Substitutions in a nanobody against a bacterial HPt domain-containing protein

The target was a bacterial HPt domain-containing protein: MDLTGNNAGGHNVSKVESNVDFDELLERVGGDAEFLQELFDIFLEDSVNLLSEIKENIASGDNEALQRTAHKLKGSISNFVPTGPVFDAAKSLEFMGRENELDAADTGYQQLTEHLTDLHSTIKQYGDNLA

The starting nanobody, numbered sequentially along its chain, was: QVQLVESGGGSVQAGGSLRLSCAASGTTFSSYTIGWFRQAPGKEREGVAALYAEFNYPYYADSVKGRFTVSLDNAKNTVYLQMNSLKPEDTALYYCAATTKVVRGEDVFGVMDYWGQGTQVTVSA

Folding the sequences together gives this model.
């Protein structure tokens, strides 16, 4: 049972797909977990705004804006999770915008939203567990 | 060997704008923290802006916040400092610097490993 009803099924794919290497990221910030959390907070806010823009780009049929906005979100995701389903979902929307092939864009948006929500939950759980 | 080369300095009147460039060779800026510093005659060198390139996250000193913007062009391996609404007190020799360290806030300015030679900015009243 989940809040959306969309996560039922299969093995626990969302855990596998939310593979943030927190130890590596913490090492990159010199062990400063509070600073890492600040960087995460910026990402959480920016990704929500970019996701909202993607929805607007799709609704307006603006394929060039979709390409640009998905590219920005893909870049932001890659700073923390350089591979995996959330990165792939953003990349897929970027491709749809670039090729002006928006028939599948609503489905792509739903998939991106699901994977980004999982990533957000993983990041927030890390913050809750900080020592 | 890492080399940093600044350019884009010059003279402008107060209220004007300039864009400084810092091009890197011998390394790739995308995995670095890049800082911009300035030193006015008779004063100590001070940090004015940093970009944590790995996280695309800028930091600004209070004296330039809202007027200066730092950005990175990965394809050109070049960091820019866009300086708007310039004041005579912005007159200084401006330096680019870089480190692999990621350090919070103002303390980032104390950990730079590589330095450029500087480019002069002069702002007339």
């Amino acid at each position: 049972m989940d809040l959306t009803g969309n996560n039922a099924g299969g093995h626990n794919v969302s855990k596998v797909e939310s593979n943030v290497d927190f130890d590596e990221l913490l090492e990159r910030v010199g062990g400063d977990a509070e600073f890492l959390q600040e960087l995460f907070d910026i990402f959480l806010e920016d990704s929500v705004n970019l996701l909202s823009e993607i929805k607007e780009n799709i609704a307006s049929g603006d394929n060039e804006a979709l390409q640009r906005t998905a590219h920005k979100l893909k870049g932001s995701i890659s700073n923390f999770v350089p591979t995996g389903p959330v990165f792939d979902a953003a990349k897929s929307l970027e491709f749809m915008g670039r090729e002006n092939e928006l028939d599948a864009a609503d489905t792509g948006y739903q998939q991106l939203t699901e994977h980004l929500t999982d990533l957000h939950s993983t990041i927030k759980q890390y913050g809750d567990n900080l020592a | 060997q890492v080399q940093l080369v600044e350019s884009g300095g010059g003279s402008v009147q107060a209220g004007g704008s300039l864009r400084l460039s810092c091009a890197a060779s011998g390394t790739t800026f995308s995995s670095y923290t890049i800082g911009w510093f300035r030193q006015a005659p008779g004063k100590e060198r001070e940090g004015v802006a940093a970009l944590y390139a790995e996280f695309n996250y800028p930091y600004y000193a209070d004296s330039v916040k809202g007027r200066f913007t730092v950005s990175l062009d990965n394809a050109k391996n070049t960091v820019y400092l866009q300086m708007n609404s310039l004041k005579p007190e912005d007159t200084a020799l401006y330096y680019c610097a870089a480190t692999t360290k990621v350090v919070r806030g103002e303390d980032v300015f104390g950990v730079m490993d590589y330095w450029g030679q500087g480019t002069q900015v002069t702002v007339s009243a």

All structures and outcomes were computed rather than measured, with each effect judged by comparing predicted interfaces.

Trial 1. Tyr52→Gly and Tyr57→Glu were made together in the binder's CDR2. Both tyrosines had rested against target Phe35, and Tyr57 had also touched target Leu39 and Ile42 and hydrogen-bonded to Glu38. Computed binding went down sharply, and the starting design remained the parent sequence. The variant could not be placed reliably on the target. Stripping two rings from a hydrophobic patch and adding a negative charge near target Glu38 were both plausible causes.

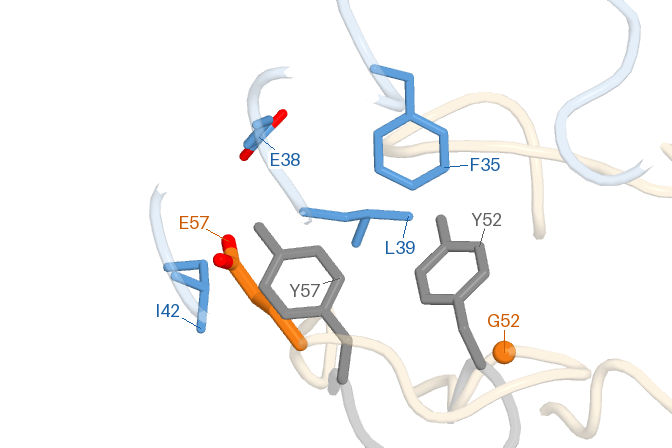
Tyr52→Gly and Tyr57→Glu overlaid on the parent's pose, with old side chains gray, new ones orange, and target Phe35, Glu38, Leu39 and Ile42 blue. In every panel, a dashed line is a polar contact in that particular model; the text goes by what most predictions agree on, which may be fewer bonds.

Trial 2. Val102→Met lengthened a CDR3 side chain that had lain against target Arg28, Val29 and Phe35. Computed binding went up, and the variant became the parent sequence. Met102 kept the contacts with Arg28 and Val29, left Phe35, and formed a backbone-to-backbone hydrogen bond with Arg28. Elsewhere, binder Ser31, Glu54 and Phe55 gained contacts with target Arg28, Phe80 and Phe40, respectively, while binder Tyr57 lost target Phe35 and binder Arg104 lost its salt bridge to Glu34. The longer, flexible hydrophobic side chain probably let the loops settle better around Arg28.

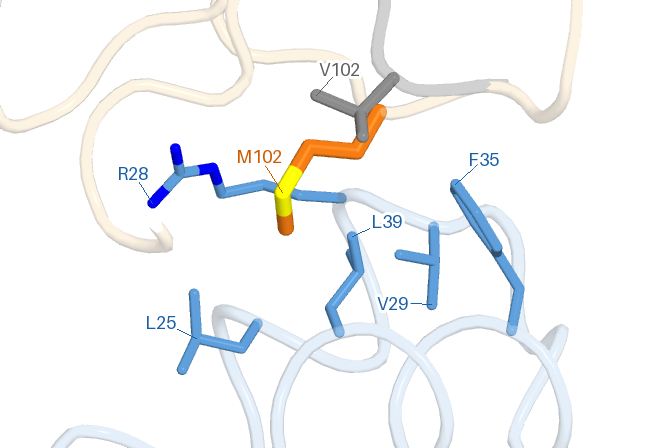
Val102→Met with target Leu25, Arg28, Val29, Phe35 and Leu39.

Trial 3. Met102→Glu put a carboxylate where the binder's methionine had met target Arg28 and Val29. The result was a large drop in computed binding, so Met102 stayed. No dependable pose emerged. Although glutamate could in principle pair with Arg28, the cost of burying a charge beside Val29 likely outweighed any attraction.

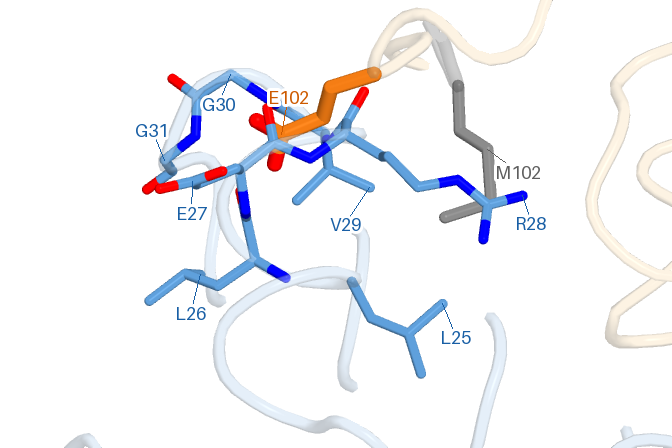
Met102→Glu overlaid on the parent's pose, beside the target stretch from Leu25 to Gly31.

Trial 4. Glu54→Asp shortened an acidic CDR2 residue that had formed a salt bridge with target Arg28, made a backbone hydrogen bond to Asn79, and leaned on Asn79 and Phe80. Computed binding was essentially unchanged, and the parent sequence kept Glu54. Aspartate preserved the salt bridge and the hydrogen bond but gave up the packing, which suggested that glutamate's extra methylene contributed little.

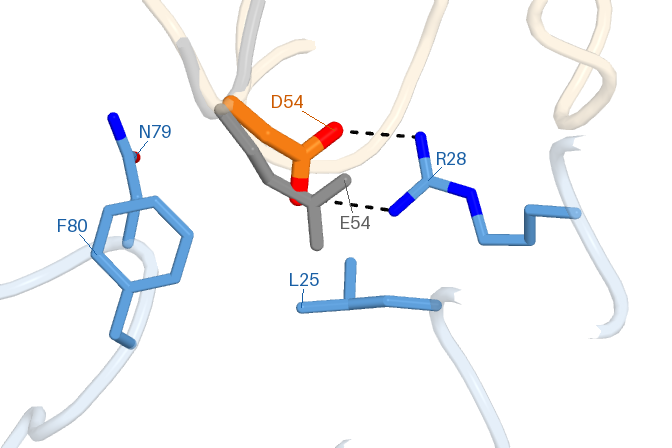
Glu54→Asp with target Leu25, Arg28, Asn79 and Phe80.

Trial 5. Met102→Lys and Arg104→Val were combined in CDR3. Met102 had engaged target Arg28 and Val29, while Arg104 had formed salt bridges with target Asp32 and Glu38 and lain against Phe35. Computed binding fell steeply, and neither substitution was kept. The prediction gave no trustworthy arrangement of the complex. Lysine may have been repelled by Arg28, and valine could not replace the salt bridges, but the trial did not separate these effects.

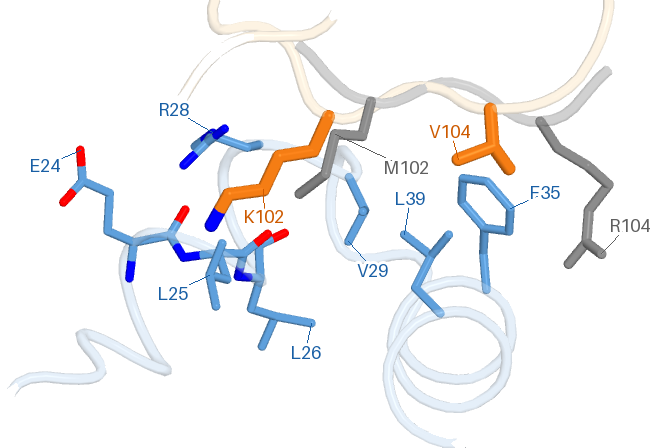
Met102→Lys and Arg104→Val overlaid on the parent's pose, with target residues including Leu25, Arg28, Val29 and Phe35.

Trial 6. Ser30→Arg in CDR1 was paired with Phe55→Leu in CDR2. Ser30 had only grazed target Asn79, whereas Phe55 had sat among target Leu25, Leu39, Phe40 and Phe80. The pair sent computed binding far down and was discarded. With the binding mode uncertain, the reason could only be inferred: leucine may have underfilled the hydrophobic pocket, or the bulky arginine may have fitted poorly near Asn79.

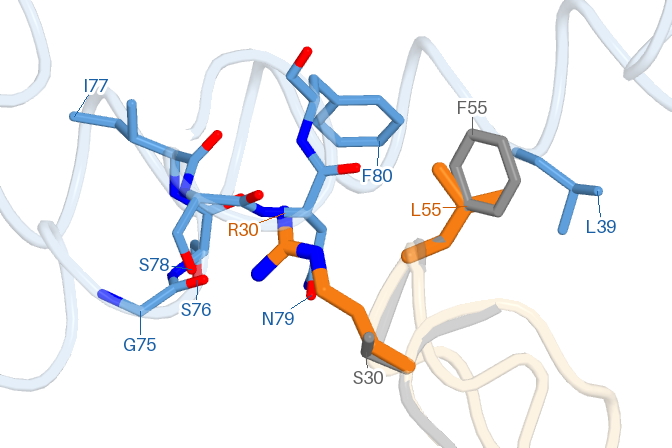
Ser30→Arg and Phe55→Leu overlaid on the parent's pose, with target Leu39 and the stretch from Gly75 to Phe80.

Trial 7. Tyr57→Gly removed the CDR2 side chain that had covered target Leu39 and Ile42. Computed binding went down heavily, and the tyrosine was retained. The variant had no well-defined position on the target. Glycine probably left the hydrophobic patch bare and may also have loosened the loop. Losing Tyr57 was costly even with binder Tyr52 intact, consistent with trial 1.

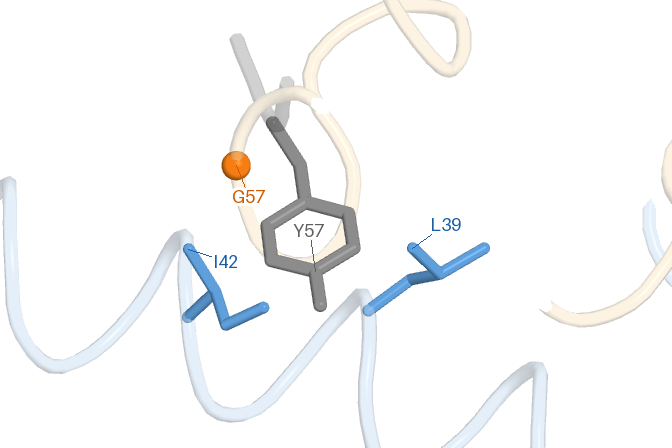
Tyr57→Gly overlaid on the parent's pose, with target Leu39 and Ile42.

Trial 8. Ser30→Asn and Glu54→Thr changed two binder residues near target Asn79. Ser30 had brushed it, and Glu54 had contacted both it and Phe80 while forming a salt bridge with target Arg28. Computed binding rose, and both substitutions entered the parent sequence. Asn30 hydrogen-bonded to Asn79. Thr54 replaced the salt bridge with a hydrogen bond to Arg28 and kept the other contacts, so a negative charge was evidently not required there. The gain could have come from the new bond to Asn79, the more compact threonine, or both.

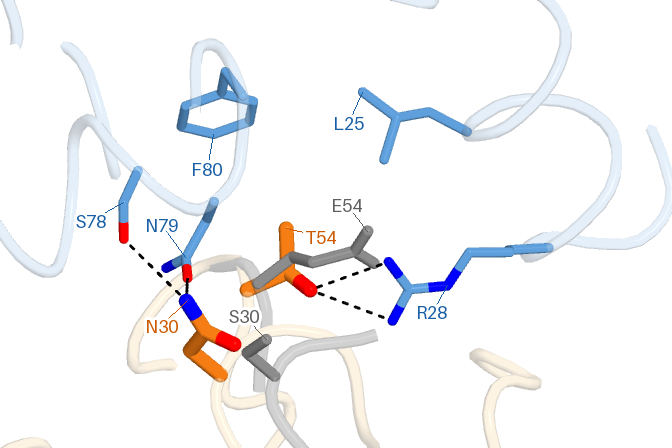
Ser30→Asn and Glu54→Thr with target Leu25, Arg28, Ser78, Asn79 and Phe80.

Trial 9. Phe55→Met in CDR2 came with Val103→Leu in CDR3. Phe55 had been nestled among target Leu25, Leu36, Leu39, Phe40 and Phe80, while Val103 had scarcely reached target Phe35. Computed binding dropped by a wide margin, leaving the parent sequence as it was. Met55 occupied the same pocket but lost Leu36, Leu103 made only glancing contacts with target Arg28, Val29, Gly30 and Phe35, and binder Thr54 gained packing against Arg28. Together with trial 6, this suggested that the pocket preferred a broad, rigid ring, although position 55 was never changed alone.

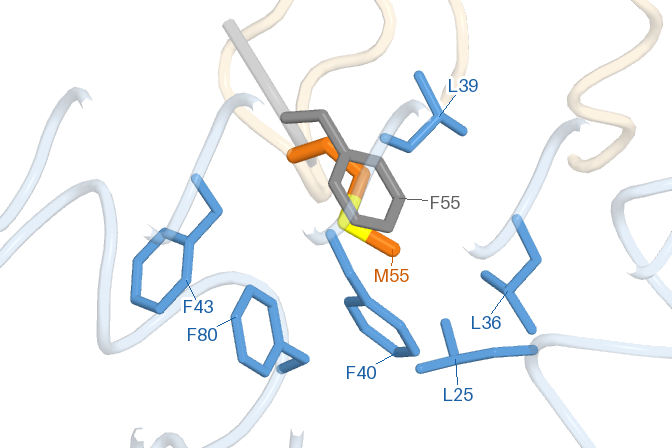
Phe55→Met with target Leu25, Leu36, Leu39, Phe40, Phe43 and Phe80.

Trial 10. Tyr52→Ile and Asn56→Thr were both in CDR2, where Tyr52 had pressed against target Phe35 and Asn56 had lightly touched target Asp46. This pair moved computed binding up and was carried forward. Ile52 still met Phe35, and Thr56 made only a faint contact with target Asn79. Binder Tyr57 regained Phe35, and binder Met102 reached target Leu25. A smaller hydrophobic residue at 52 may have let its neighbours fit more closely, though an effect of Thr56 on the loop could not be excluded.

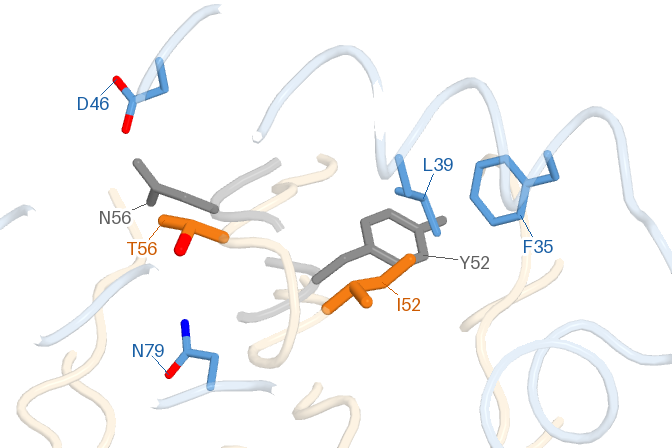
Tyr52→Ile and Asn56→Thr with target Phe35, Leu39, Asp46 and Asn79.

Trial 11. Ser31→Thr in CDR1 accompanied Met102→Val in CDR3. Each old residue had made a backbone hydrogen bond with target Arg28, and Met102 had also fitted against target Leu25, Arg28, Val29 and Leu39. A large fall in computed binding followed, and neither substitution was adopted. Thr31 had no consistent contact with the target, and Val102 reached only Arg28 and Val29. Binder Ala53 and Thr54 lost their hydrogen bonds to target Asn79 and Arg28, respectively, and binder Phe55 lost target Leu36. The shorter side chain at 102, the added branch at 31, or both appeared to have unsettled CDR2 as well.

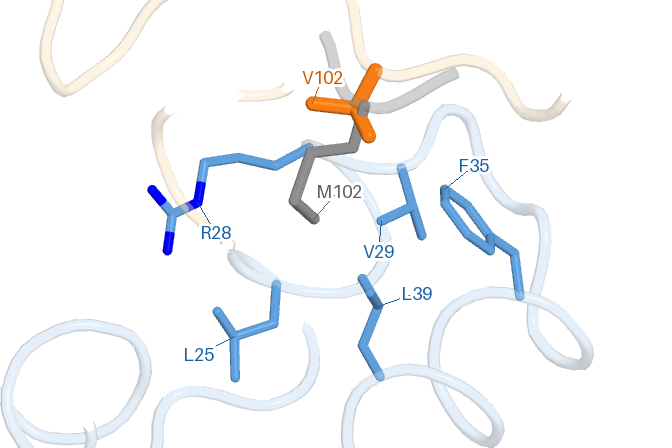
Met102→Val with target Leu25, Arg28, Val29, Phe35 and Leu39.

Trial 12. Met102→Val was made alone, shortening the binder side chain that had spanned target Leu25, Arg28, Val29 and Leu39. Computed binding again went far down, and methionine stayed in the parent sequence. No reliable pose was found. This substitution was therefore enough for a large loss without Ser31→Thr, probably because valine, although hydrophobic, lacked the reach to cover Leu25 and Leu39.

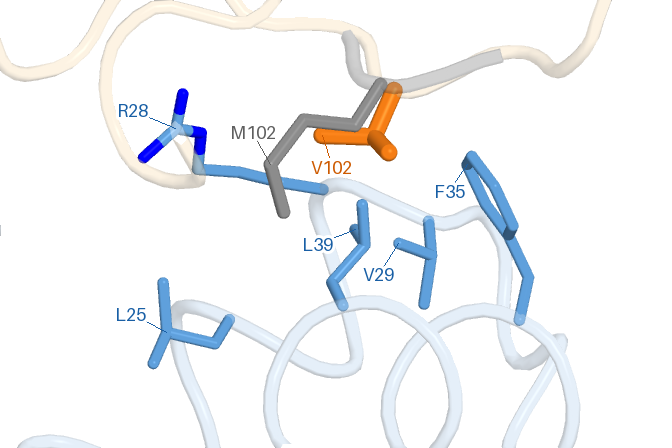
Met102→Val overlaid on the parent's pose, with target Leu25, Arg28, Val29, Phe35 and Leu39.

Trial 13. Ile52→Gln placed a polar amide where the CDR2 isoleucine had touched target Phe35. It lowered computed binding greatly, so Ile52 was kept. The modelled complex was too uncertain to assign contacts. Tyrosine and isoleucine had both offered Phe35 a substantial nonpolar surface, whereas glutamine would probably have had to shed water without finding a hydrogen-bond partner.

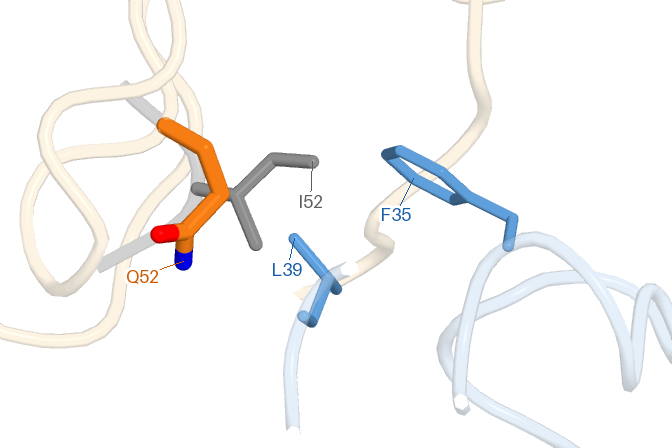
Ile52→Gln with target Phe35 and Leu39.

Trial 14. Asn30→Asp introduced a charge at a CDR1 residue that had hydrogen-bonded to the backbone of target Ser78 and rested against Asn79. Computed binding held about level, and the parent sequence retained Asn30. Asp30 only skimmed those target residues and lacked the hydrogen bond. That bond thus seemed to matter little here, a reason for caution in crediting Asn30 with the gain in trial 8.

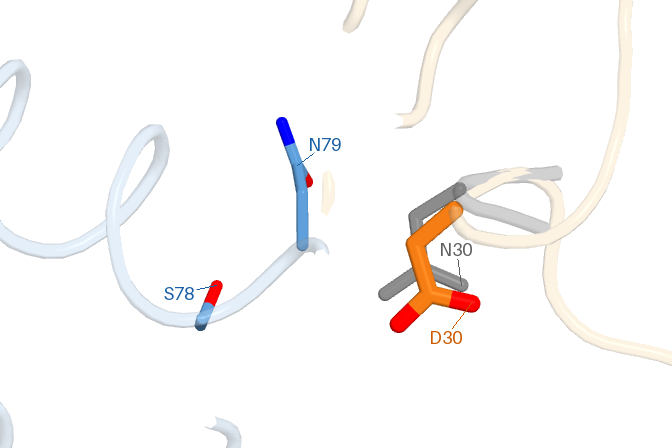
Asn30→Asp with target Ser78 and Asn79.

Trial 15. Ser31→Gly in CDR1 was combined with Arg104→Val in CDR3. Ser31 had made a backbone hydrogen bond to target Arg28, and Arg104 had paired with target Asp32 and Glu38 while lying against Phe35. Computed binding went down steeply, and both substitutions were dropped. The variant found no convincing placement. Losing the salt bridges was a likely cause, as in trial 5, but glycine could also have made CDR1 too flexible, and Arg104→Val was never tested alone.

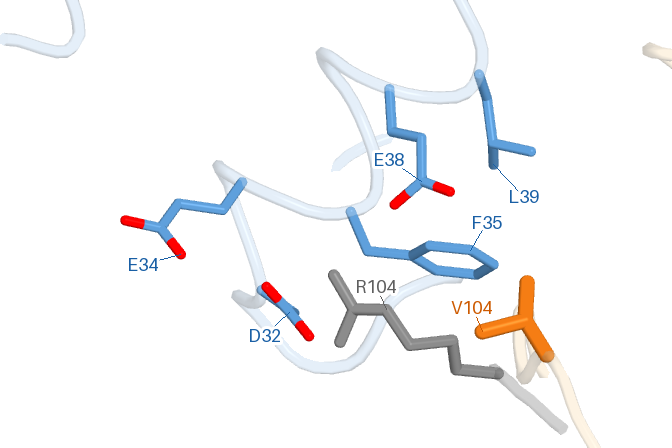
Arg104→Val overlaid on the parent's pose, with target Asp32, Glu34, Phe35, Glu38 and Leu39.

The best design was the parent sequence established in trial 10, carrying Ser30→Asn, Tyr52→Ile, Glu54→Thr, Asn56→Thr and Val102→Met. Its computed binding was far above that of the starting nanobody, and its interface was predicted with moderate confidence.

Its sequence was: QVQLVESGGGSVQAGGSLRLSCAASGTTFNSYTIGWFRQAPGKEREGVAALIATFTYPYYADSVKGRFTVSLDNAKNTVYLQMNSLKPEDTALYYCAATTKMVRGEDVFGVMDYWGQGTQVTVSA

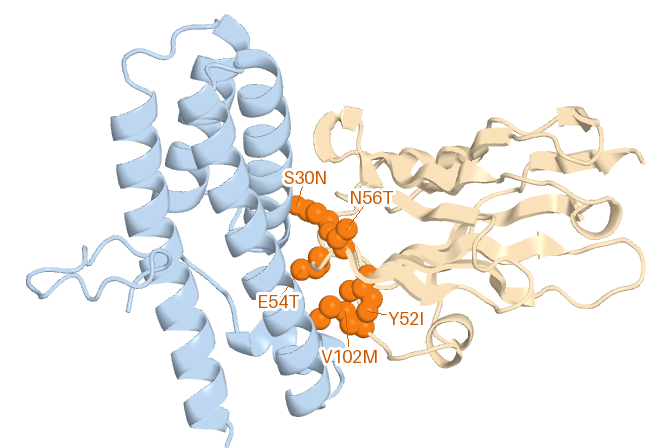
The whole final complex, with the target pale blue, the binder pale orange, and side chains that differ from the start as orange spheres.

Overall, the predictions favored a binder that covered the hydrophobic face of the target's helices and made polar contacts around it. The clearest preferences came from single substitutions. Binder position 102 needed a long, uncharged side chain, with methionine reaching target Leu25, Val29 and Leu39 while its backbone bonded to Arg28. Position 52 suited a hydrophobic residue such as isoleucine against target Phe35, and position 57 suited tyrosine, which covered target Phe35, Leu39 and Ile42 and hydrogen-bonded to Glu38. Paired substitutions gave less direct support for keeping binder Phe55 in the pocket lined by target Leu25, Leu36, Leu39, Phe40 and Phe80, and binder Arg104 beside target Asp32 and Glu38.

The polar edge was more tolerant, accepting asparagine or aspartate at binder position 30 and threonine or an acidic residue at 54. Binder Ser31 appeared worth keeping for its backbone bond to target Arg28, though it was only changed in pairs. The predictions disfavored a charged or short side chain at 102, glutamine at 52 and removal of the ring at 57, along with every variant that replaced Phe55 or Arg104.